Side-chain edits in a minibinder designed against an L,D-transpeptidase domain

The target was an L,D-transpeptidase catalytic domain-containing protein from Pseudomonadota, possibly a single domain of it, with this sequence: MIHIDLSKQILTLKQDHKIIKIYQVSTGSNGPGECNGSGCTPRGKHRIRLLIGAECPINTVFVERRPTGEIYNAQLAQDFPNRDWILTRIIWLTGLESGKNRGSNVDTLRRFIYIHGTPEIYPLGIPASHGCIRMHNQDLLDLFGQVQNGTEVNIEE

The starting design was an 86-residue minibinder: QNDFAGYPLLEQLEIQLEIVETAVALLEYMLRLLEREAAAGASSGSEGLTPEQRQARMRAIRRALRTLRRMIRDLRRQIREVRAAQ

The predicted pose of the binder on its target:
């Protein structure tokens, strides 16, 4: 089970009610919220709908859940300084609470809310995304190897 | 319960299509990586595969792609039919 604390900007992996590991994250810059287009990170009960990017090299660049063929590096970052980097893996989330984070204009899945990699030079621990949960790539690889489709993800403020 | 409980039929089909299209794109990307390794004559590539293991994996990916591409055509047909009925 994954627990994301929006106030502390941490992600906790738990198994059998034991803390396995705590990771630093950065979430939506507009804070907690469920509405489409808000730039907020949705709260409540979720689960992993699809794990994307198994066996891809670290720093694989994704656009619209698809690898572009690019590998993130310093030159690419200089060429595209304002690009929203989605790197390495994508953990695509779905909401479990109808009317709160599932359905209509409050649908985590249809908002394309991910846990994903970000450049190592980007600071974590402060909300900076458009709603997704950013991790440094090595932490993301470590997490990705310990979860599966259907793993519970609870997001709380 | 199923992953689509509470979605209207059209939204269920659209979500399914997005998932299958994502899977196809990932498998096509992996196939291209394996093809590049094979063309380079690597005795072992990424993941440490032997040439025989690499070819077996490439064949498995191609089989999966045929199935998934058929699913995409069927989903697109169903979406067209549902939209035309509205």
């Amino acid at each position: 089970m994954i627990h994301i604390d929006l106030s502390k900007q941490i992600l906790t992996l738990k198994q059998d009610h034991k803390i396995i590991k705590i990771y630093q994250v950065s979430t939506g810059s507009n804070g907690p919220g469920e509405c489409n287009g808000s730039g907020c990170t949705p709260r409540g009960k979720h689960r992993i709908r699809l794990l994307i990017g198994a066996e891809c090299p670290i720093n694989t660049v994704f656009v619209e859940r698809r690898p572009t063929g690019e590998i993130y590096n310093a030159q690419l970052a200089q060429d595209f300084p304002n690009r929203d980097w989605i790197l390495t893996r994508i953990i695509w989330l779905t909401g479990l609470e109808s009317g709160k984070n599932r359905g209509s204009n409050v649908d985590t899945l249809r908002r394309f809310i991910y846990i994903h990699g970000t450049p190592e030079i980007y600071p974590l621990g402060i909300p900076a995304s458009h709603g997704c949960i950013r991790m440094h790539n090595q932490d993301l690889l470590d997490l990705f190897g310990q979860v599966q489709n259907g793993t519970e993800v609870n997001i709380e403020e | 319960q199923n992953d689509f409980a509470g979605y209207p039929l059209l939204e269920q089909l659209e979500i399914q299509l997005e998932i299958v299209e994502t899977a196809v794109a990932l498998l096509e990307y992996m196939l291209r990586l394996l093809e590049r390794e094979a063309a380079a004559g690597a005795s072992s590539g990424s993941e440490g595969l032997t040439p025989e293991q690499r070819q077996a994996r490439m064949r498995a990916i191609r089989r999966a792609l045929r199935t998934l591409r058929r699913m995409i055509r069927d989903l697109r047909r169903q979406i067209r039919e549902v939209r035309a009925a509205q």

The site on the target combined a nonpolar surface, including Leu50, Ile52, Pro67, Trp92 and Leu109, with arginines at positions 47, 49, 65, 66, 102 and 110. The binder lay against it through its N-terminal loop and first helix, with a salt bridge from Arg57 in its second helix to target Glu55. Every structure and binding outcome reported here was computed rather than measured. Each mutant was built on the working design, meaning the best design up to that point, and compared with it.

The first mutant changed binder Glu18 to Tyr. In the first helix, the glutamate had formed a salt bridge with target Arg65 and rested against Trp92. The bottom line was poorer predicted binding. The mutant could not be placed reliably on the target, so its contacts were unknown. Tyrosine has no charge to offer Arg65, and its bulk probably did not compensate.

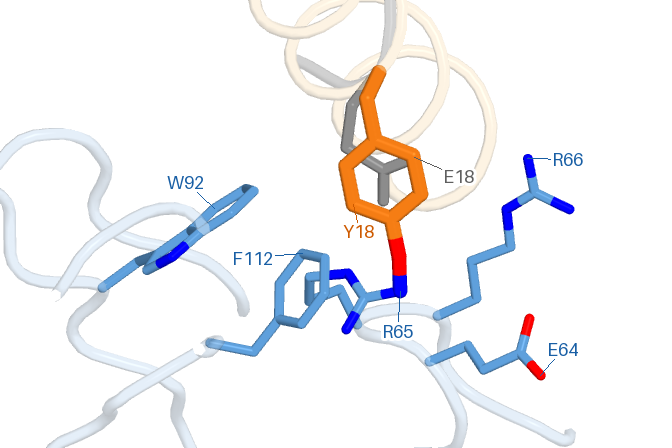
Glu18 to Tyr near target Arg65, Arg66 and Trp92, with the old side chain in gray, the new one in orange and target residues in blue. Dashes in these pictures mark polar contacts in a single prediction; the discussion ignores those that don't recur across predictions.

In the binder's N-terminal loop, Tyr7 was changed to Arg. The tyrosine had lain against target Arg102 and Asp107 and was hydrogen-bonded to the latter. It appeared that the edit left predicted affinity lower. No dependable binding arrangement emerged. Arginine could in principle pair with Asp107, but it removed the ring and probably brought positive charge too near Arg102.

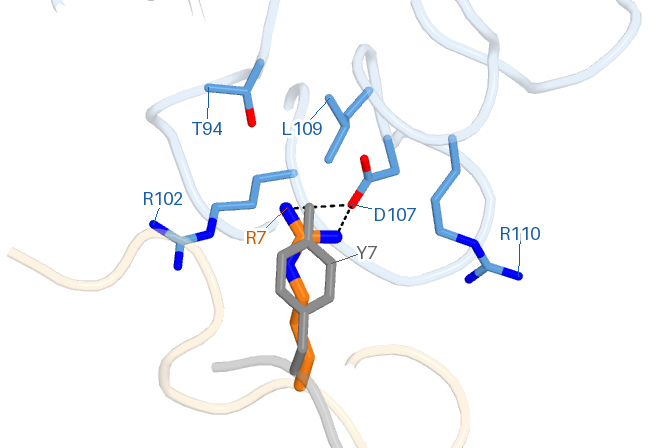
Tyr7 to Arg, with target Arg102, Asp107, Leu109 and Arg110.

Another mutant changed the same Tyr7, the partner of target Arg102 and Asp107, to Ile. By the model's reckoning, it was a weaker binder than the working design. Its position on the target was uncertain. Isoleucine can neither donate a side-chain hydrogen bond nor present a flat face to an arginine, which suggested that nonpolar character alone was insufficient.

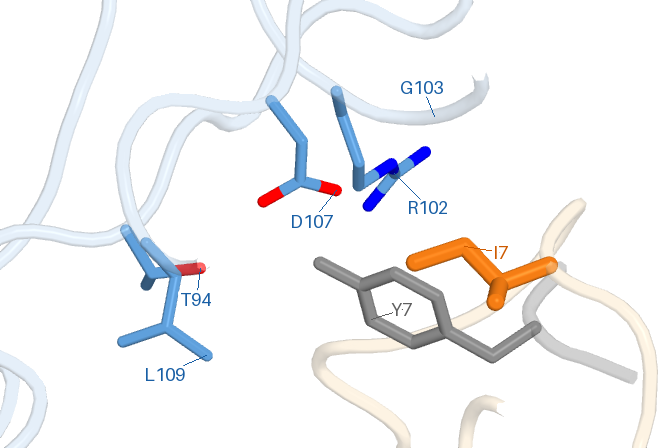
Tyr7 to Ile, with target Thr94, Arg102, Asp107 and Leu109.

Binder Ala25, which sat in the first helix against target Arg66, was changed to Pro. Set against the working design, this mutant had inferior predicted binding. The complex was not modelled with confidence. Proline lacks the amide hydrogen needed within a helix and may have distorted the main binding segment.

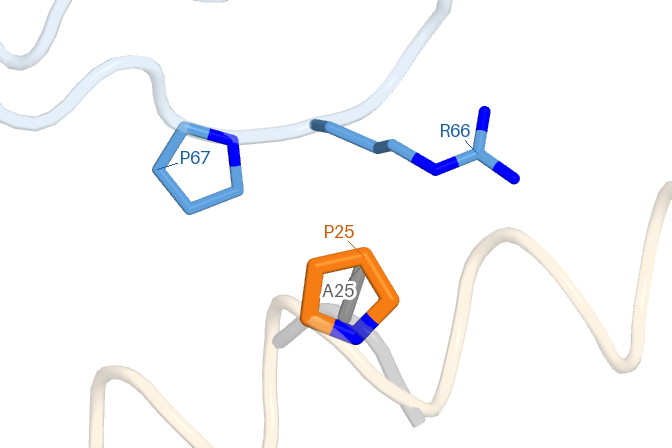
Ala25 to Pro, beside target Arg66 and Pro67.

Binder Glu18 was next changed to Arg, replacing the acid that met target Arg65 and Trp92. The edit was judged a loss for predicted binding. No reliable complex was obtained. The charge reversal probably turned attraction to Arg65 into repulsion, and together with the tyrosine result it pointed to a need for negative charge here.

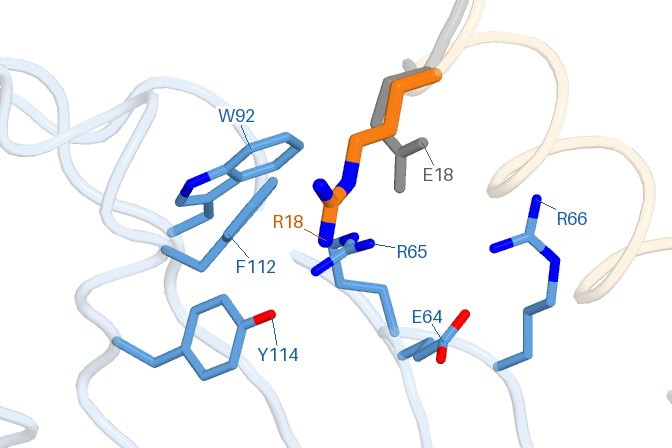
Glu18 to Arg, laid onto the earlier design's pose, with target Glu64, Arg65, Arg66 and Trp92.

The following mutant changed binder Glu21 to Gly in the first helix, where the glutamate had only grazed target Arg66. The net result was greatly improved predicted binding, and the mutant became the working design. Glycine likewise made only marginal contact with Arg66, and a backbone hydrogen bond between binder Ala5 and target Arg102 disappeared. The contacts did not explain the gain. Removing the side chain may have let the helix settle more comfortably, although glycine usually makes helices less stable.

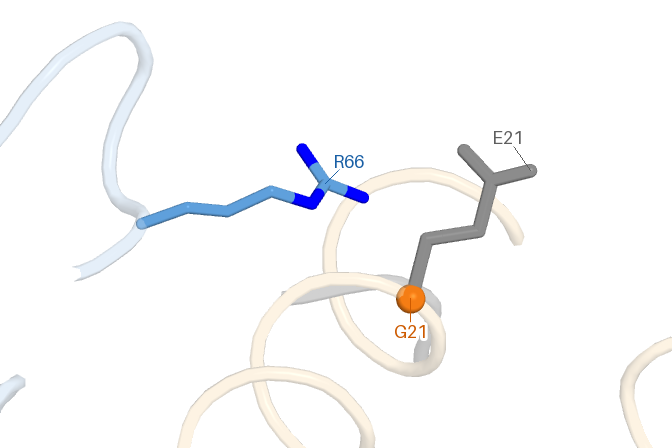
Glu21 to Gly, beside target Arg66.

Two first-helix edits were then combined, Glu11 to Arg and Ile15 to Val. Glu11 had lain against target Arg110 and formed a salt bridge with it, while Ile15 had touched Leu109 and Arg110. The pair appeared to leave predicted affinity much lower. The binding arrangement was unresolved. Repulsion from Arg110 and reduced nonpolar contact from the shorter valine were both plausible causes, and their effects could not be separated.

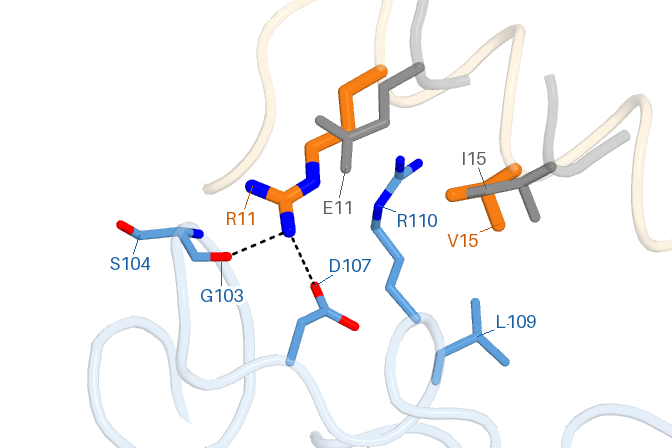
Ile15 to Val and Glu11 to Arg, with target Asp107, Leu109 and Arg110.

Binder Tyr7, still resting on target Arg102 and hydrogen-bonded to Asp107, was changed to Asn. As modelled, this mutant was a far weaker binder than the working design. It had no trustworthy placement. Asparagine can form hydrogen bonds but is short and lacks a ring. Taken with the arginine and isoleucine results, this suggested that the position needed tyrosine's combination of reach, flat surface and hydroxyl.

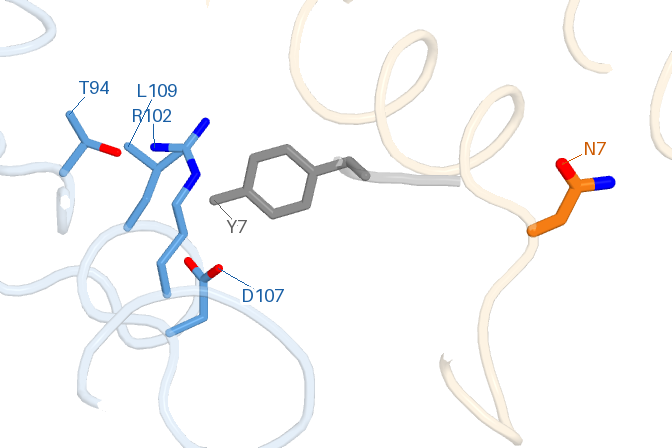
Tyr7 to Asn, laid onto the earlier design's pose, with target Thr94, Arg102, Asp107 and Leu109.

Further along the first helix, binder Tyr29 was changed to Asp. Its ring had covered target Cys56 and Pro67. In the comparison with the working design, predicted binding was markedly inferior. No convincing complex was produced. Aromatic rings fit well against proline, whereas a small charged group would probably cover little of this patch and be costly to shield from water.

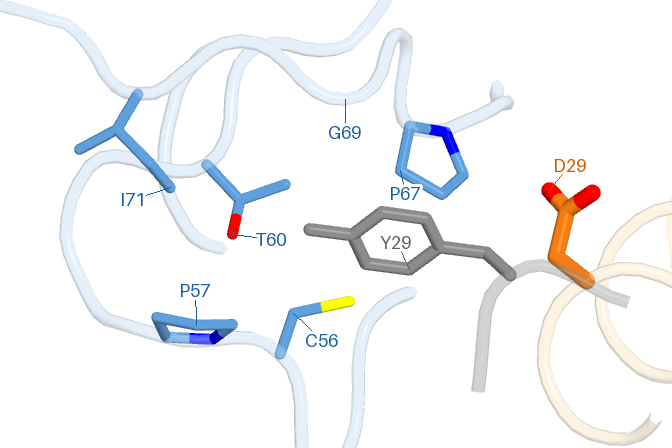
Tyr29 to Asp, with target Cys56, Pro57, Thr60 and Pro67.

One mutant paired Ile15 to Gln with Leu26 to Gln, both in the binder's first helix. Ile15 had contacted target Leu109 and Arg110, and Leu26 had contacted Ile52 and Pro67. The combination amounted to a large loss for predicted binding. The model could not settle on a placement. Polar amides were probably poorly suited to these largely nonpolar contacts, although neither edit was tested alone.

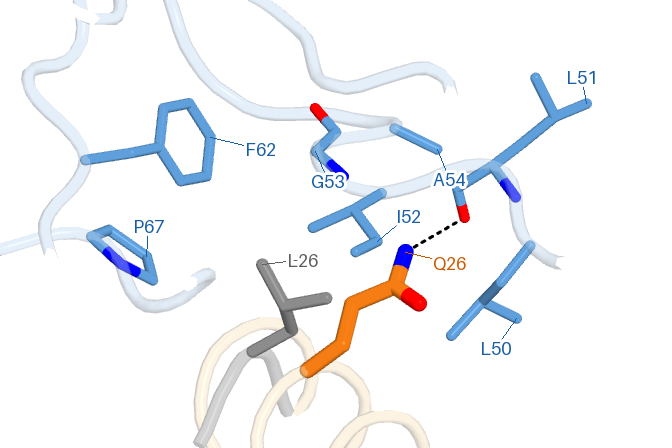
Leu26 to Gln, with target Leu50, Ile52, Phe62 and Pro67.

Binder Pro8, a loop residue with no consistent target contact, was changed to Ser. The overall result was improved predicted binding, and the edit joined Gly21 in the working design. Serine also made no lasting contact. However, backbone hydrogen bonds appeared from binder Gln1 to target Arg47 and from binder Asn2 and Ala5 to target Arg102, while binder Glu18 lost touch with Trp92. Releasing proline's backbone constraint may have allowed the loop to lie more closely along the target.

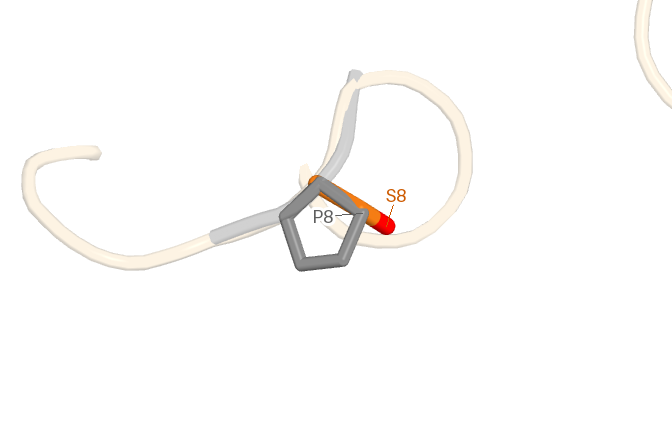
Pro8 to Ser, with no target residue close enough to be drawn.

Binder Ala25, the small helical residue against target Arg66, was changed to Gln. This seemed to leave predicted affinity far lower. Glutamine still touched Arg66, and binder Tyr7 gained a contact with target Gly103, so the contacts offered no clear explanation. Since glutamine, unlike proline, suits a helix, one possibility was that the position had little room for anything larger than alanine.

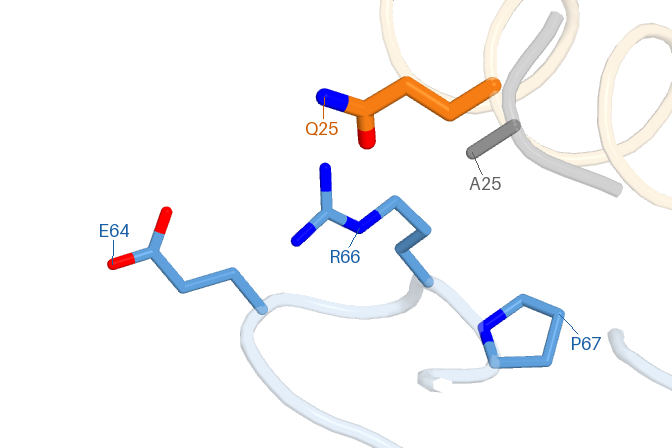
Ala25 to Gln, with target Glu64, Arg66 and Pro67.

Gln1 to Met was then combined with Thr22 to Ile. At the tip of the binder's loop, Gln1 had made a backbone hydrogen bond to target Arg47, and in the first helix Thr22 had touched Ile52 and Arg65. The model rated this mutant a stronger binder than the working design, and both edits were carried forward. Met1 kept the hydrogen bond and lay against target Leu96 and Arg102. Ile22 kept the threonine's contacts and added Leu50 and Trp92. Elsewhere, binder Tyr7 reached Leu109, and binder Glu18 formed a salt bridge with Arg66 and regained Trp92, which binder Ile19 no longer touched. Both edits extended nonpolar contact, a likely source of the gain, but neither could be credited individually.

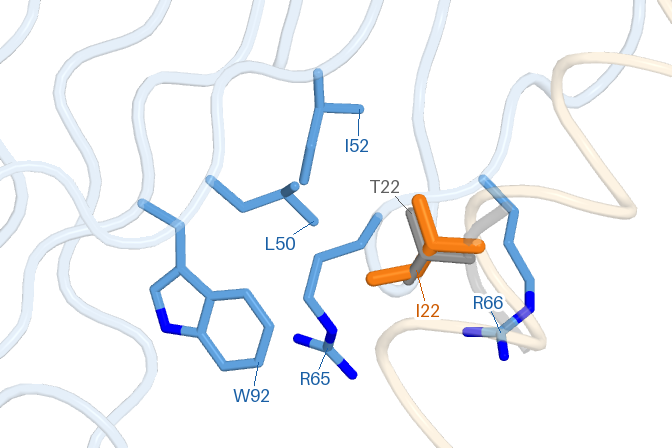
Thr22 to Ile, with target Leu50, Ile52, Arg65, Arg66 and Trp92.

Another mutant joined Glu18 to Asp with Tyr29 to Phe. Binder Glu18 had paired with target Arg65 and Arg66 and touched Trp92, while binder Tyr29 had covered Cys56, Pro57 and Pro67. Predicted binding was about level with that of the working design, which was retained. Asp18 kept the salt bridges and added a backbone hydrogen bond with Arg66, but lost Trp92. Phe29 kept the ring contacts and also reached Thr60 and Gly69, while binder Ile22 exchanged Leu50 for Arg66. The charge at position 18 and the ring at position 29 therefore seemed to be what mattered, although opposing effects could have cancelled.

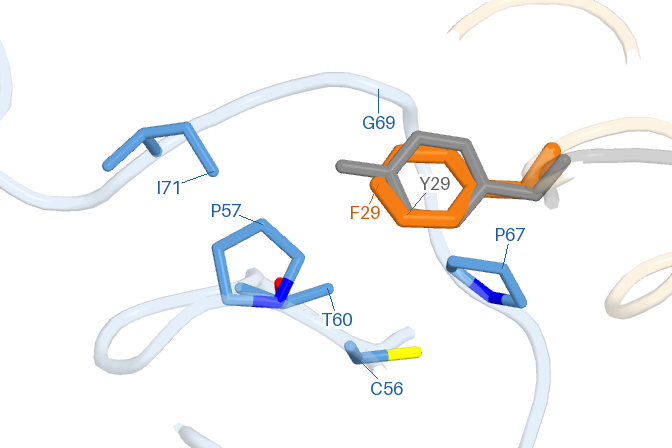
Tyr29 to Phe, with target Cys56, Pro57, Thr60, Pro67 and Gly69.

Binder Ile22, seated among target Leu50, Ile52, Arg65 and Trp92, was changed to Glu. The edit registered as a large loss for predicted binding. No reliable bound arrangement was found. Despite the nearby arginine, burying a carboxylate in this mostly nonpolar pocket was probably unfavorable, whereas uncharged threonine and isoleucine had both been accommodated.

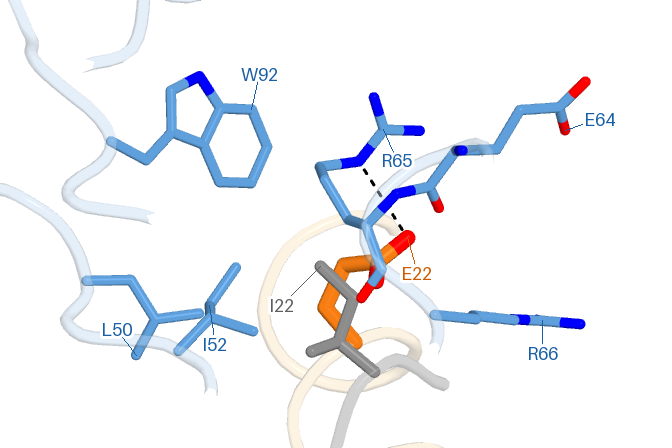
Ile22 to Glu, with target Leu50, Ile52, Arg65 and Trp92.

The best design overall carried Gln1 to Met, Pro8 to Ser, Glu21 to Gly and Thr22 to Ile. Its interface was modelled with confidence, and it was predicted to bind far better than the starting design. Its sequence was: MNDFAGYSLLEQLEIQLEIVGIAVALLEYMLRLLEREAAAGASSGSEGLTPEQRQARMRAIRRALRTLRRMIRDLRRQIREVRAAQ

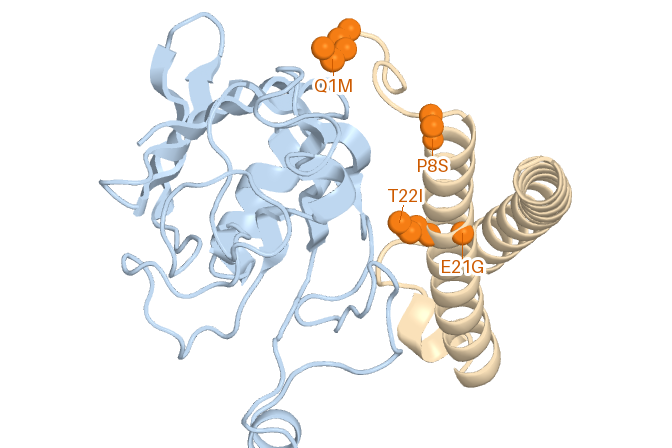
The final complex, with the target in pale blue, the binder in pale orange and side chains that differ from the start as orange spheres.

The predictions favored a binder helix that covered the target's nonpolar surface and offered acids to the surrounding arginines. The clearest preferences were for tyrosine at position 7 against target Arg102 and Asp107, an acid at 18 for Arg65 and Arg66, alanine at 25, and an aromatic ring at 29 over Cys56 and Pro67. Paired edits also supported isoleucine at 22 against Leu50, Ile52 and Trp92, methionine at 1, an acid at 11 for Arg110, and nonpolar side chains at 15 and 26. Glycine at 21 and serine at 8 were favored despite little or no direct contact. Asp3 and Arg57 supplied salt bridges in the final model but were never varied. The predictions disfavored positive charge beside the target's arginines, charged or amide side chains on its nonpolar patches, and proline or a longer side chain at position 25.